# Nanobody substitutions against a predicted N-acetyltransferase

Target, a predicted N-acetyltransferase: MTNTFNIVEVRNSTDLEDTLKLFLKYVEYAGSLGINLAFQDISKELESMPGKYSPPTGELLLARDSTTGKPLACVGLRPLEGSYCEMKRLYVCEEARGLGLGTAMVKKIMEAGKSLGYKQIRLDTVPIMNDAVELYKKCGFETISAYYDTPLENTIFLGCQL

Starting nanobody, numbered sequentially along the chain: DVQLVESGGGSVQAGGSLRLSCAASGKIRISEVIGWFRQAPGKEREGVAAGFPRFDMIYYADSVKGRFTVSLDNAENTVYLQMNSLKPEDTALYYCAAGDVSRGYFRGEEGYAYWGQGTQVTVSS

A model of the two together, with the target as the first chain:
Amino acid sequence: MTNTFNIVEVRNSTDLEDTLKLFLKYVEYAGSLGINLAFQDISKELESMPGKYSPPTGELLLARDSTTGKPLACVGLRPLEGSYCEMKRLYVCEEARGLGLGTAMVKKIMEAGKSLGYKQIRLDTVPIMNDAVELYKKCGFETISAYYDTPLENTIFLGCQL
Amino acid sequence: DVQLVESGGGSVQAGGSLRLSCAASGKIRISEVIGWFRQAPGKEREGVAAGFPRFDMIYYADSVKGRFTVSLDNAENTVYLQMNSLKPEDTALYYCAAGDVSRGYFRGEEGYAYWGQGTQVTVSS
């Protein structure tokens, strides 16, 4: 069995720059669907990267094509209150879909959350952006009550014990 | 606030090339989107190219794709529009505009807060 992608922890400027490009693709994709992310202070998040995704309380993962080194996916983990963390900005490039990469990224960031000592990982999702709710449930996530106010209608909140 | 000054317009024969410059008063931020727009006489202003020049992530209108290229000189805070294989229908007043990714959709004018004064491009047949 041959790996088609490698997942790395973002620790250098080259990996950070490539991760920022994927974050911008995430934001562009949301905008193309009419979703406005201004309420999340996305500009401030981008300017401060790696910001809250920095060790020792956060994590930032980047997947690259094993052959070409091309960036294919990213995901971040940042602290919430107490012993909780939040998974954010999961993005898989269109050309990389269907390779199990989304599942691999989710499982890897969950492992990171556990290794950092968090008891629960949370996320929110808007189904129109991706059809990932079943993927999250297969990874052990369950629907939970909203843990923050969002102006985005139809937002689903999920959590998983670590 | 950022100030934008376009330059490099002029007259050229069809098939020729021109390079427009958009000098910004400060560094182009990571979250900053830059757009090139144009307005031909009697027509509405339309987007030509838009995106994130710091990352070479630029989206082009179909009418110019493959002929126009956006680039950034980070040291001079200057964005360029390289226009090749120019056609008479490219004749227009060209504008550089800046906005922020948080403003949402940036293919239309509403996403841009700062505009240059424009530079004229005339392509003769």

All structures and outcomes here are computed, not measured, and real binding may differ.

## The CDR loops and the target helices

The first variant changes the binder's F to V at position 55 (CDR2) and S to N at position 102 (CDR3), and predicted binding is essentially unchanged. F55 lies against target E17, L20, K21 and L24, whereas the smaller valine only grazes K21 and L24. N102 stays beside target A38 and hydrogen bonds to D41 and the backbone of I42 and S43, which may offset that loss. The starting design remains the template, the design on which each variant is built.

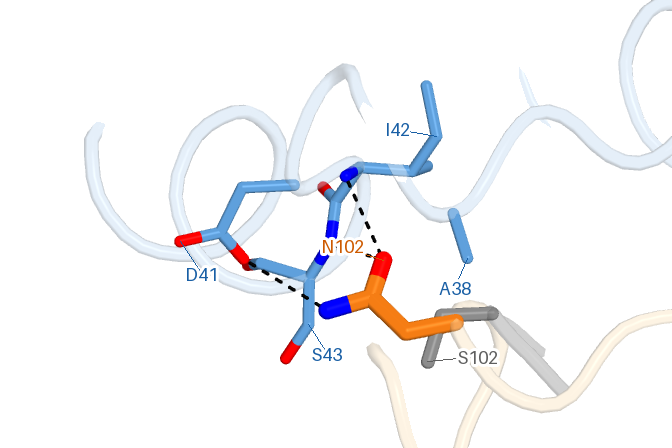
S to N at position 102, with the old side chain in gray, the new one in orange, and target A38, D41, I42 and S43 in blue. Each close-up shows one of several predicted models, with close polar atoms joined by dashes; the text counts only contacts that most of the models share.

Y to W at position 105 in CDR3 scores level with the template. The tyrosine has no consistent partner, while the larger indole reaches target S32. Binder S102 meanwhile loses its hydrogen bond to target S43. The substitution is not kept.

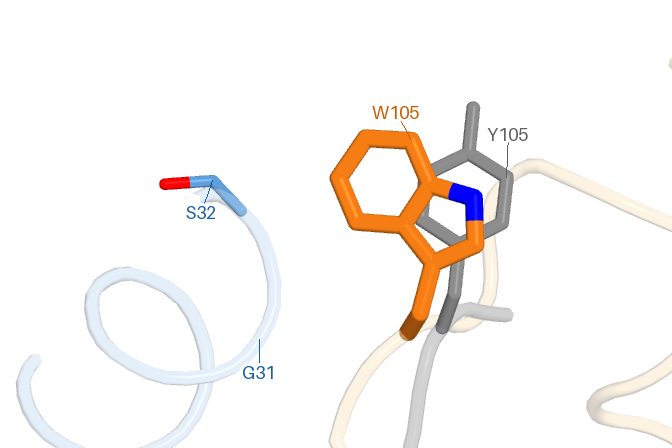
Y to W at position 105, with target G31 and S32.

S to Y at position 102 is predicted to impair binding, and is dropped. Tyrosine still meets target A38 but lacks serine's hydrogen bond to S43. The previous variant loses that bond without a net cost, so the ring's bulk may be the greater problem.

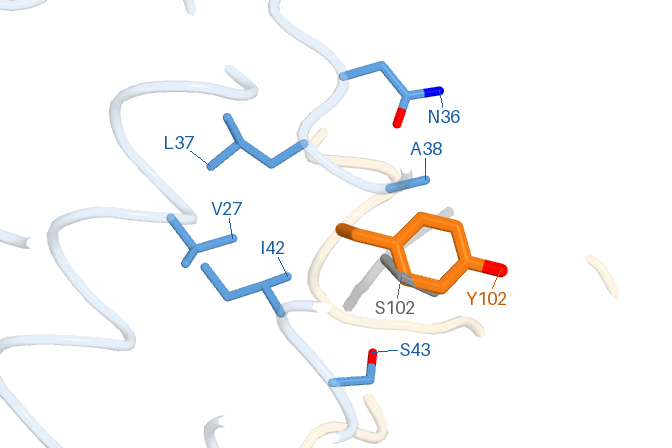
S to Y at position 102, with target L37, A38, I42 and S43.

With F to V at position 52 and Y to R at position 59, both in CDR2, predicted binding holds steady. Valine preserves the hydrophobic contact with target L24. R59 replaces tyrosine's hydrogen bond to target E28 with a salt bridge, but binder R107 loses its own bridge there, so the charge pairing seems merely to move. The template stays.

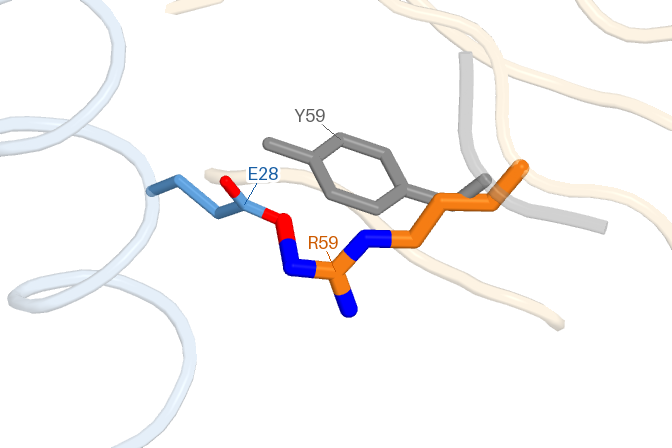
Y to R at position 59, with target E28.

R to F at position 29 in CDR1, together with S to F at position 102, scores far below the template. No reliable placement of the binder emerges, so the new contacts are unknown. Phenylalanine cannot reproduce R29's salt bridge to target E47 or S102's hydrogen bond to S43, and either substitution could be responsible.

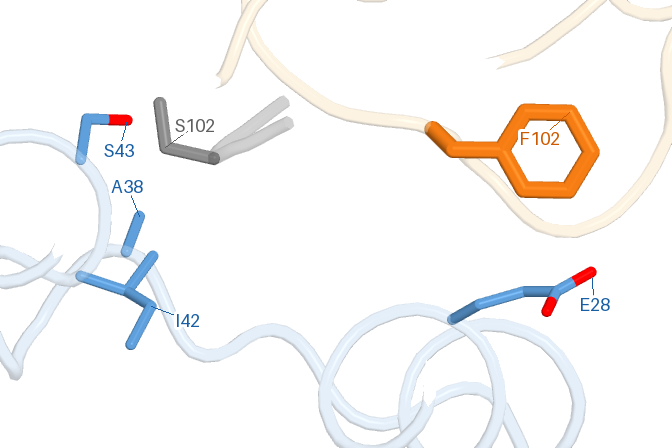
S to F at position 102, overlaid on the template's pose, with target A38, I42 and S43.

Predicted binding is weaker with R to G at position 29 and I to G at position 30. Neither glycine holds on to the target: R29's salt bridge and I30's backbone hydrogen bond to target E47 disappear, as does binder S31's backbone bond to it. Adjacent glycines may also loosen CDR1. Neither is retained.

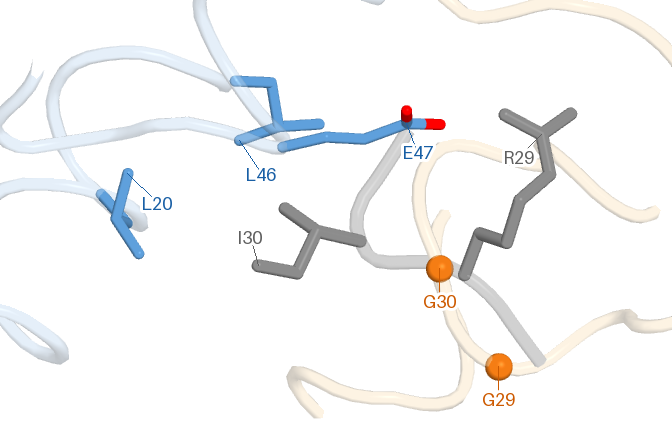
R to G at position 29 and I to G at position 30, with target L20, L46 and E47.

## CDR2 and its neighbors along the L24 helix

M to L at position 57 in CDR2 is predicted to improve binding, and this variant becomes the template. Both side chains rest against target K21, L24 and K25, but the branched, less flexible leucine may fit better among L24 and the lysines' hydrocarbon stems. Nearby, binder R54 gains a salt bridge to target E17, and F55 gains a backbone hydrogen bond to K21.

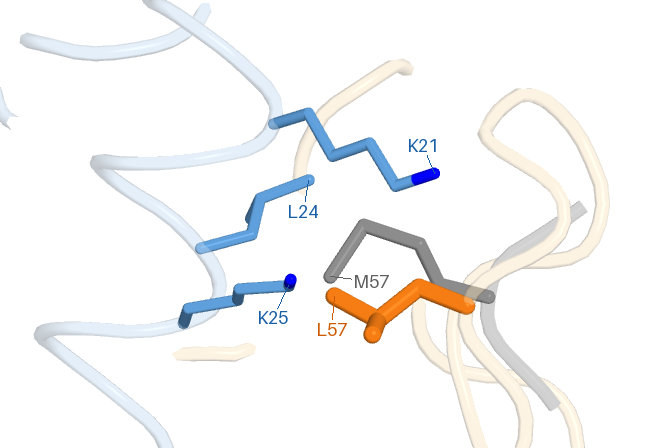
M to L at position 57, with target K21, L24 and K25.

I to D at position 30 with F to S at position 55 scores below the new template, and is discarded. I30's contacts with target L46 and E47 give way to a faint touch on L20. S55 keeps the backbone bond to target K21 but no longer covers L20 and L24, and binder R54's salt bridge is lost. Small polar groups probably suit these leucines poorly.

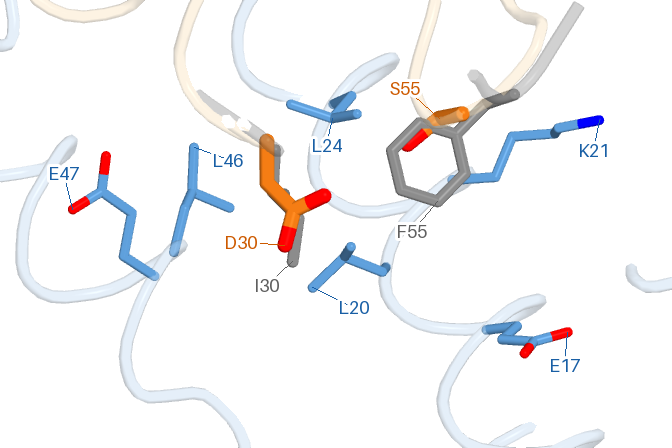
I to D at position 30 and F to S at position 55, with target L20, K21, L24, L46 and E47.

F to W at position 52, paired with F to L at position 106 in CDR3, is predicted to boost binding. Tryptophan keeps the contact with target L24 and extends to E28, while L106 sits against E28 as phenylalanine does. The broader ring is a plausible source of the gain, but neither substitution is tested alone. Both join the template.

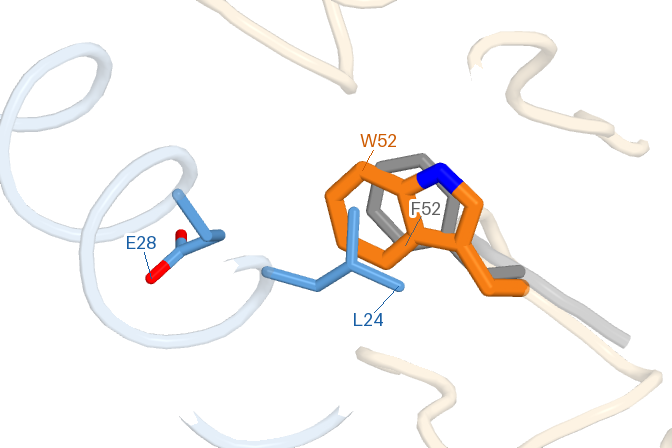
F to W at position 52, with target L24 and E28.

## CDR3 and the target loop at N36

For G to R at position 99 and R to Y at position 103, both in CDR3, predicted binding is stronger, and both are carried forward. Their own contacts do not explain it: position 99 has no lasting partner either way, and position 103 only brushes target N36. The effect may be indirect. Binder R29 regains its salt bridge to target E47, and I30 settles against L20 and L24 while giving up its backbone bond to E47.

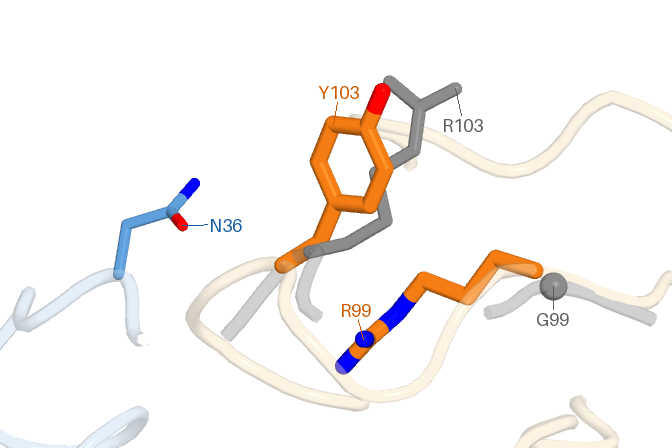
G to R at position 99 and R to Y at position 103, with target N36.

## CDR2 and CDR1, from target E17 to E47

R to Y at position 54 with Y to R at position 59 is predicted to diminish binding sharply. Neutral Y54 hardly reaches target E17, forfeiting the salt bridge, although R59 forms one with E28. Binder R29's bridge and I30's contacts with target L20 and L24 also go. R59 is tolerated in an earlier pairing, which casts suspicion on the loss of R54, though the template then was different. Neither is kept.

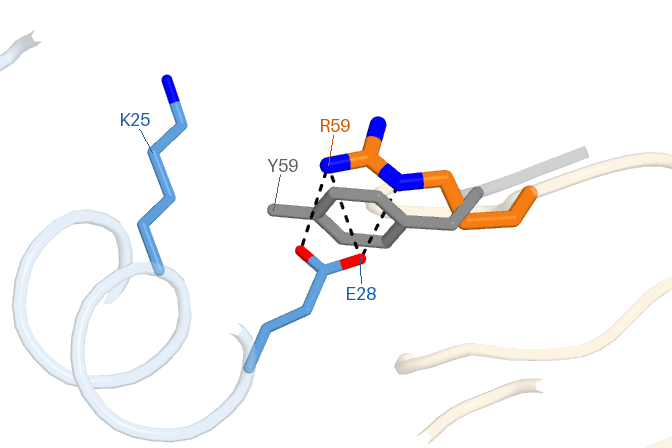
Y to R at position 59, with target K25 and E28.

Predicted binding is much weaker with D to V at position 56 and L to K at position 57, and the model cannot place the binder with confidence. In the template, D56 only skims target K21, while L57 nestles among K21, L24 and K25. Removing an acid and adding a positive charge beside these lysines could well cause repulsion.

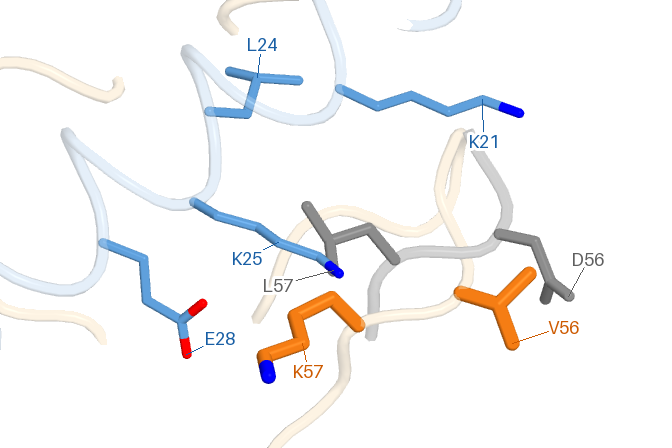
D to V at position 56 and L to K at position 57, with target K21, L24 and K25.

I to Y at position 30 plus S to N at position 31 scores below the template, which stands. Y30 hydrogen bonds to the backbone of target L46 and E47 but leaves L20 and L24. N31 bonds to target S43 and E47 yet lacks serine's backbone bond, and binder R54's salt bridge disappears. The new polar contacts apparently do not repay these losses.

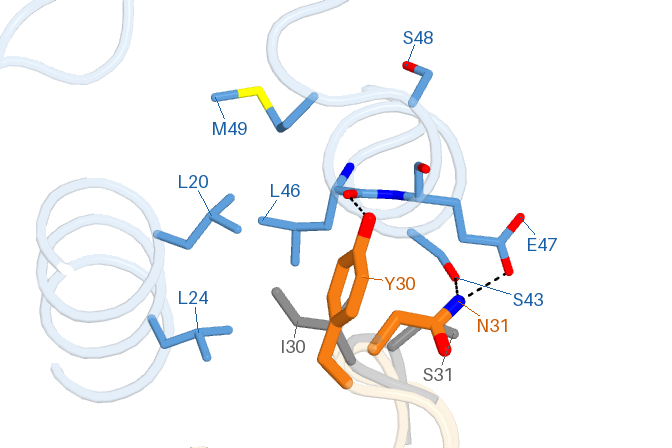
I to Y at position 30 and S to N at position 31, with target L20, L24, S43, L46 and E47.

L to M at position 57 with L to I at position 106 is predicted to impair binding. Both residues keep their partners, but binder F55 loses its contact with target L20 and its backbone bond to K21, and R29 loses its salt bridge. This agrees with the earlier preference for L57, although I106 may contribute. The template keeps both leucines.

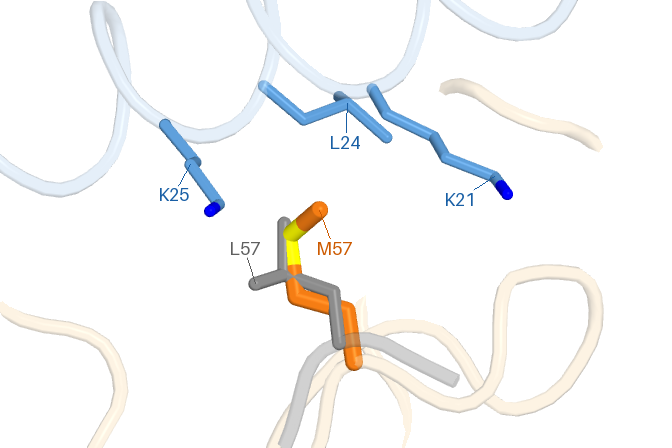
L to M at position 57, with target K21, L24 and K25.

L to S at position 57 and Y to S at position 59 together score far below the template. L57's contacts with target K21, L24 and K25 vanish, as does Y59's firm contact with E28, which both serines merely graze. Binder I30, W52 and F55 also lose contacts, suggesting that the larger side chains support the surrounding interface.

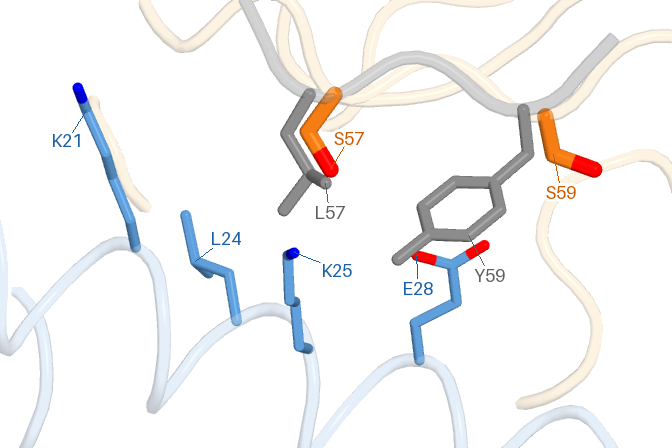
L to S at position 57 and Y to S at position 59, with target K21, L24, K25 and E28.

F to K at position 55 with L to W at position 57 is predicted to diminish binding greatly, leaving no trustworthy bound arrangement. Lysine would bring a positive charge to where F55 covers target L20, K21 and L24, and tryptophan may be too large for leucine's site. Their effects cannot be separated, and both are dropped.

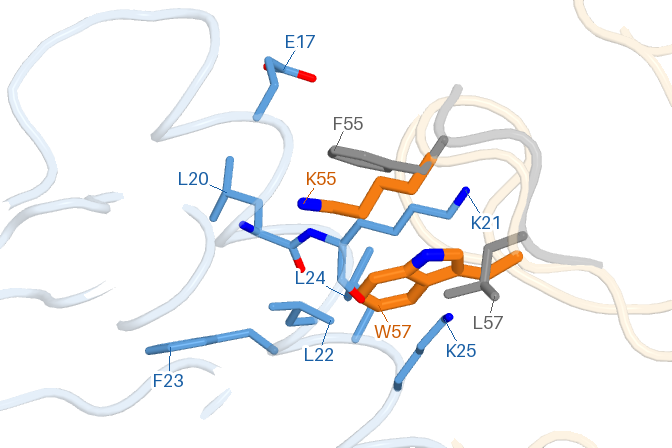
F to K at position 55 and L to W at position 57, overlaid on the template's pose, with target L20, K21, L24 and K25.

## The interface edge at target K21 and N36

D to N at position 56 with Y to F at position 103 leaves predicted binding about the same, and the template is retained. Before and after, position 56 only lightly meets target K21, and position 103 is just as peripheral to N36. Neither the charge nor the hydroxyl appears essential.

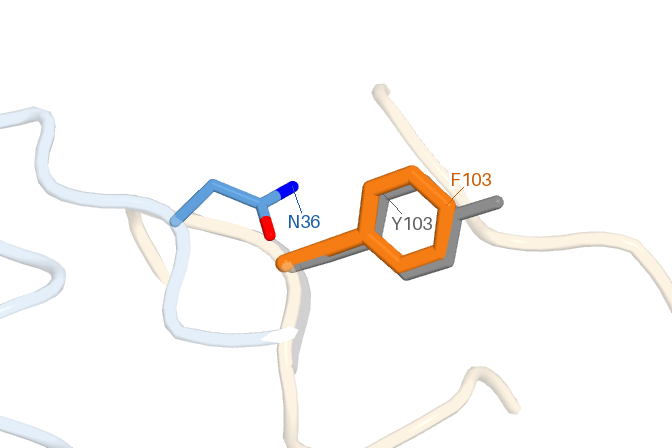
Y to F at position 103, with target N36.

## What the target favors

The best design carries W52, L57, R99, Y103 and L106. Its predicted binding is much stronger than the starting nanobody's, and its interface is modelled with confidence.

Its sequence: DVQLVESGGGSVQAGGSLRLSCAASGKIRISEVIGWFRQAPGKEREGVAAGWPRFDLIYYADSVKGRFTVSLDNAENTVYLQMNSLKPEDTALYYCAARDVSYGYLRGEEGYAYWGQGTQVTVSS

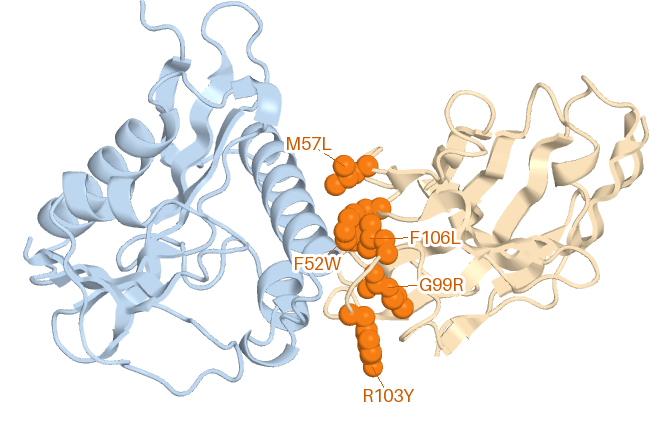
The final complex, with the target in pale blue, the binder in pale orange, and side chains that differ from the start as orange spheres.

The predictions favor hydrophobic cover over target L20, L24 and the stems of K21 and K25, supplied by binder I30, W52, F55 and L57. Leucine at 57 has the clearest support, while 52 and 55 each tolerate valine in a paired variant. Binder W52, Y59 and L106 provide bulk against target E28.

Around this patch, the predictions favor keeping binder R54 opposite target E17, R29 and S31 at E47, and D100 hydrogen bonded to S43. Position 102 suits a small polar residue such as serine or asparagine. R99 and Y103 help as a pair, with no direct contact to explain why.

They disfavor aromatic rings at 102 and, on the evidence of paired substitutions, glycines at 29 and 30, aspartate or tyrosine at 30, lysine or serine at 55 or 57, and tryptophan at 57. An added hydrogen bond or salt bridge does not appear to make up for lost hydrophobic cover when the surrounding contacts also give way.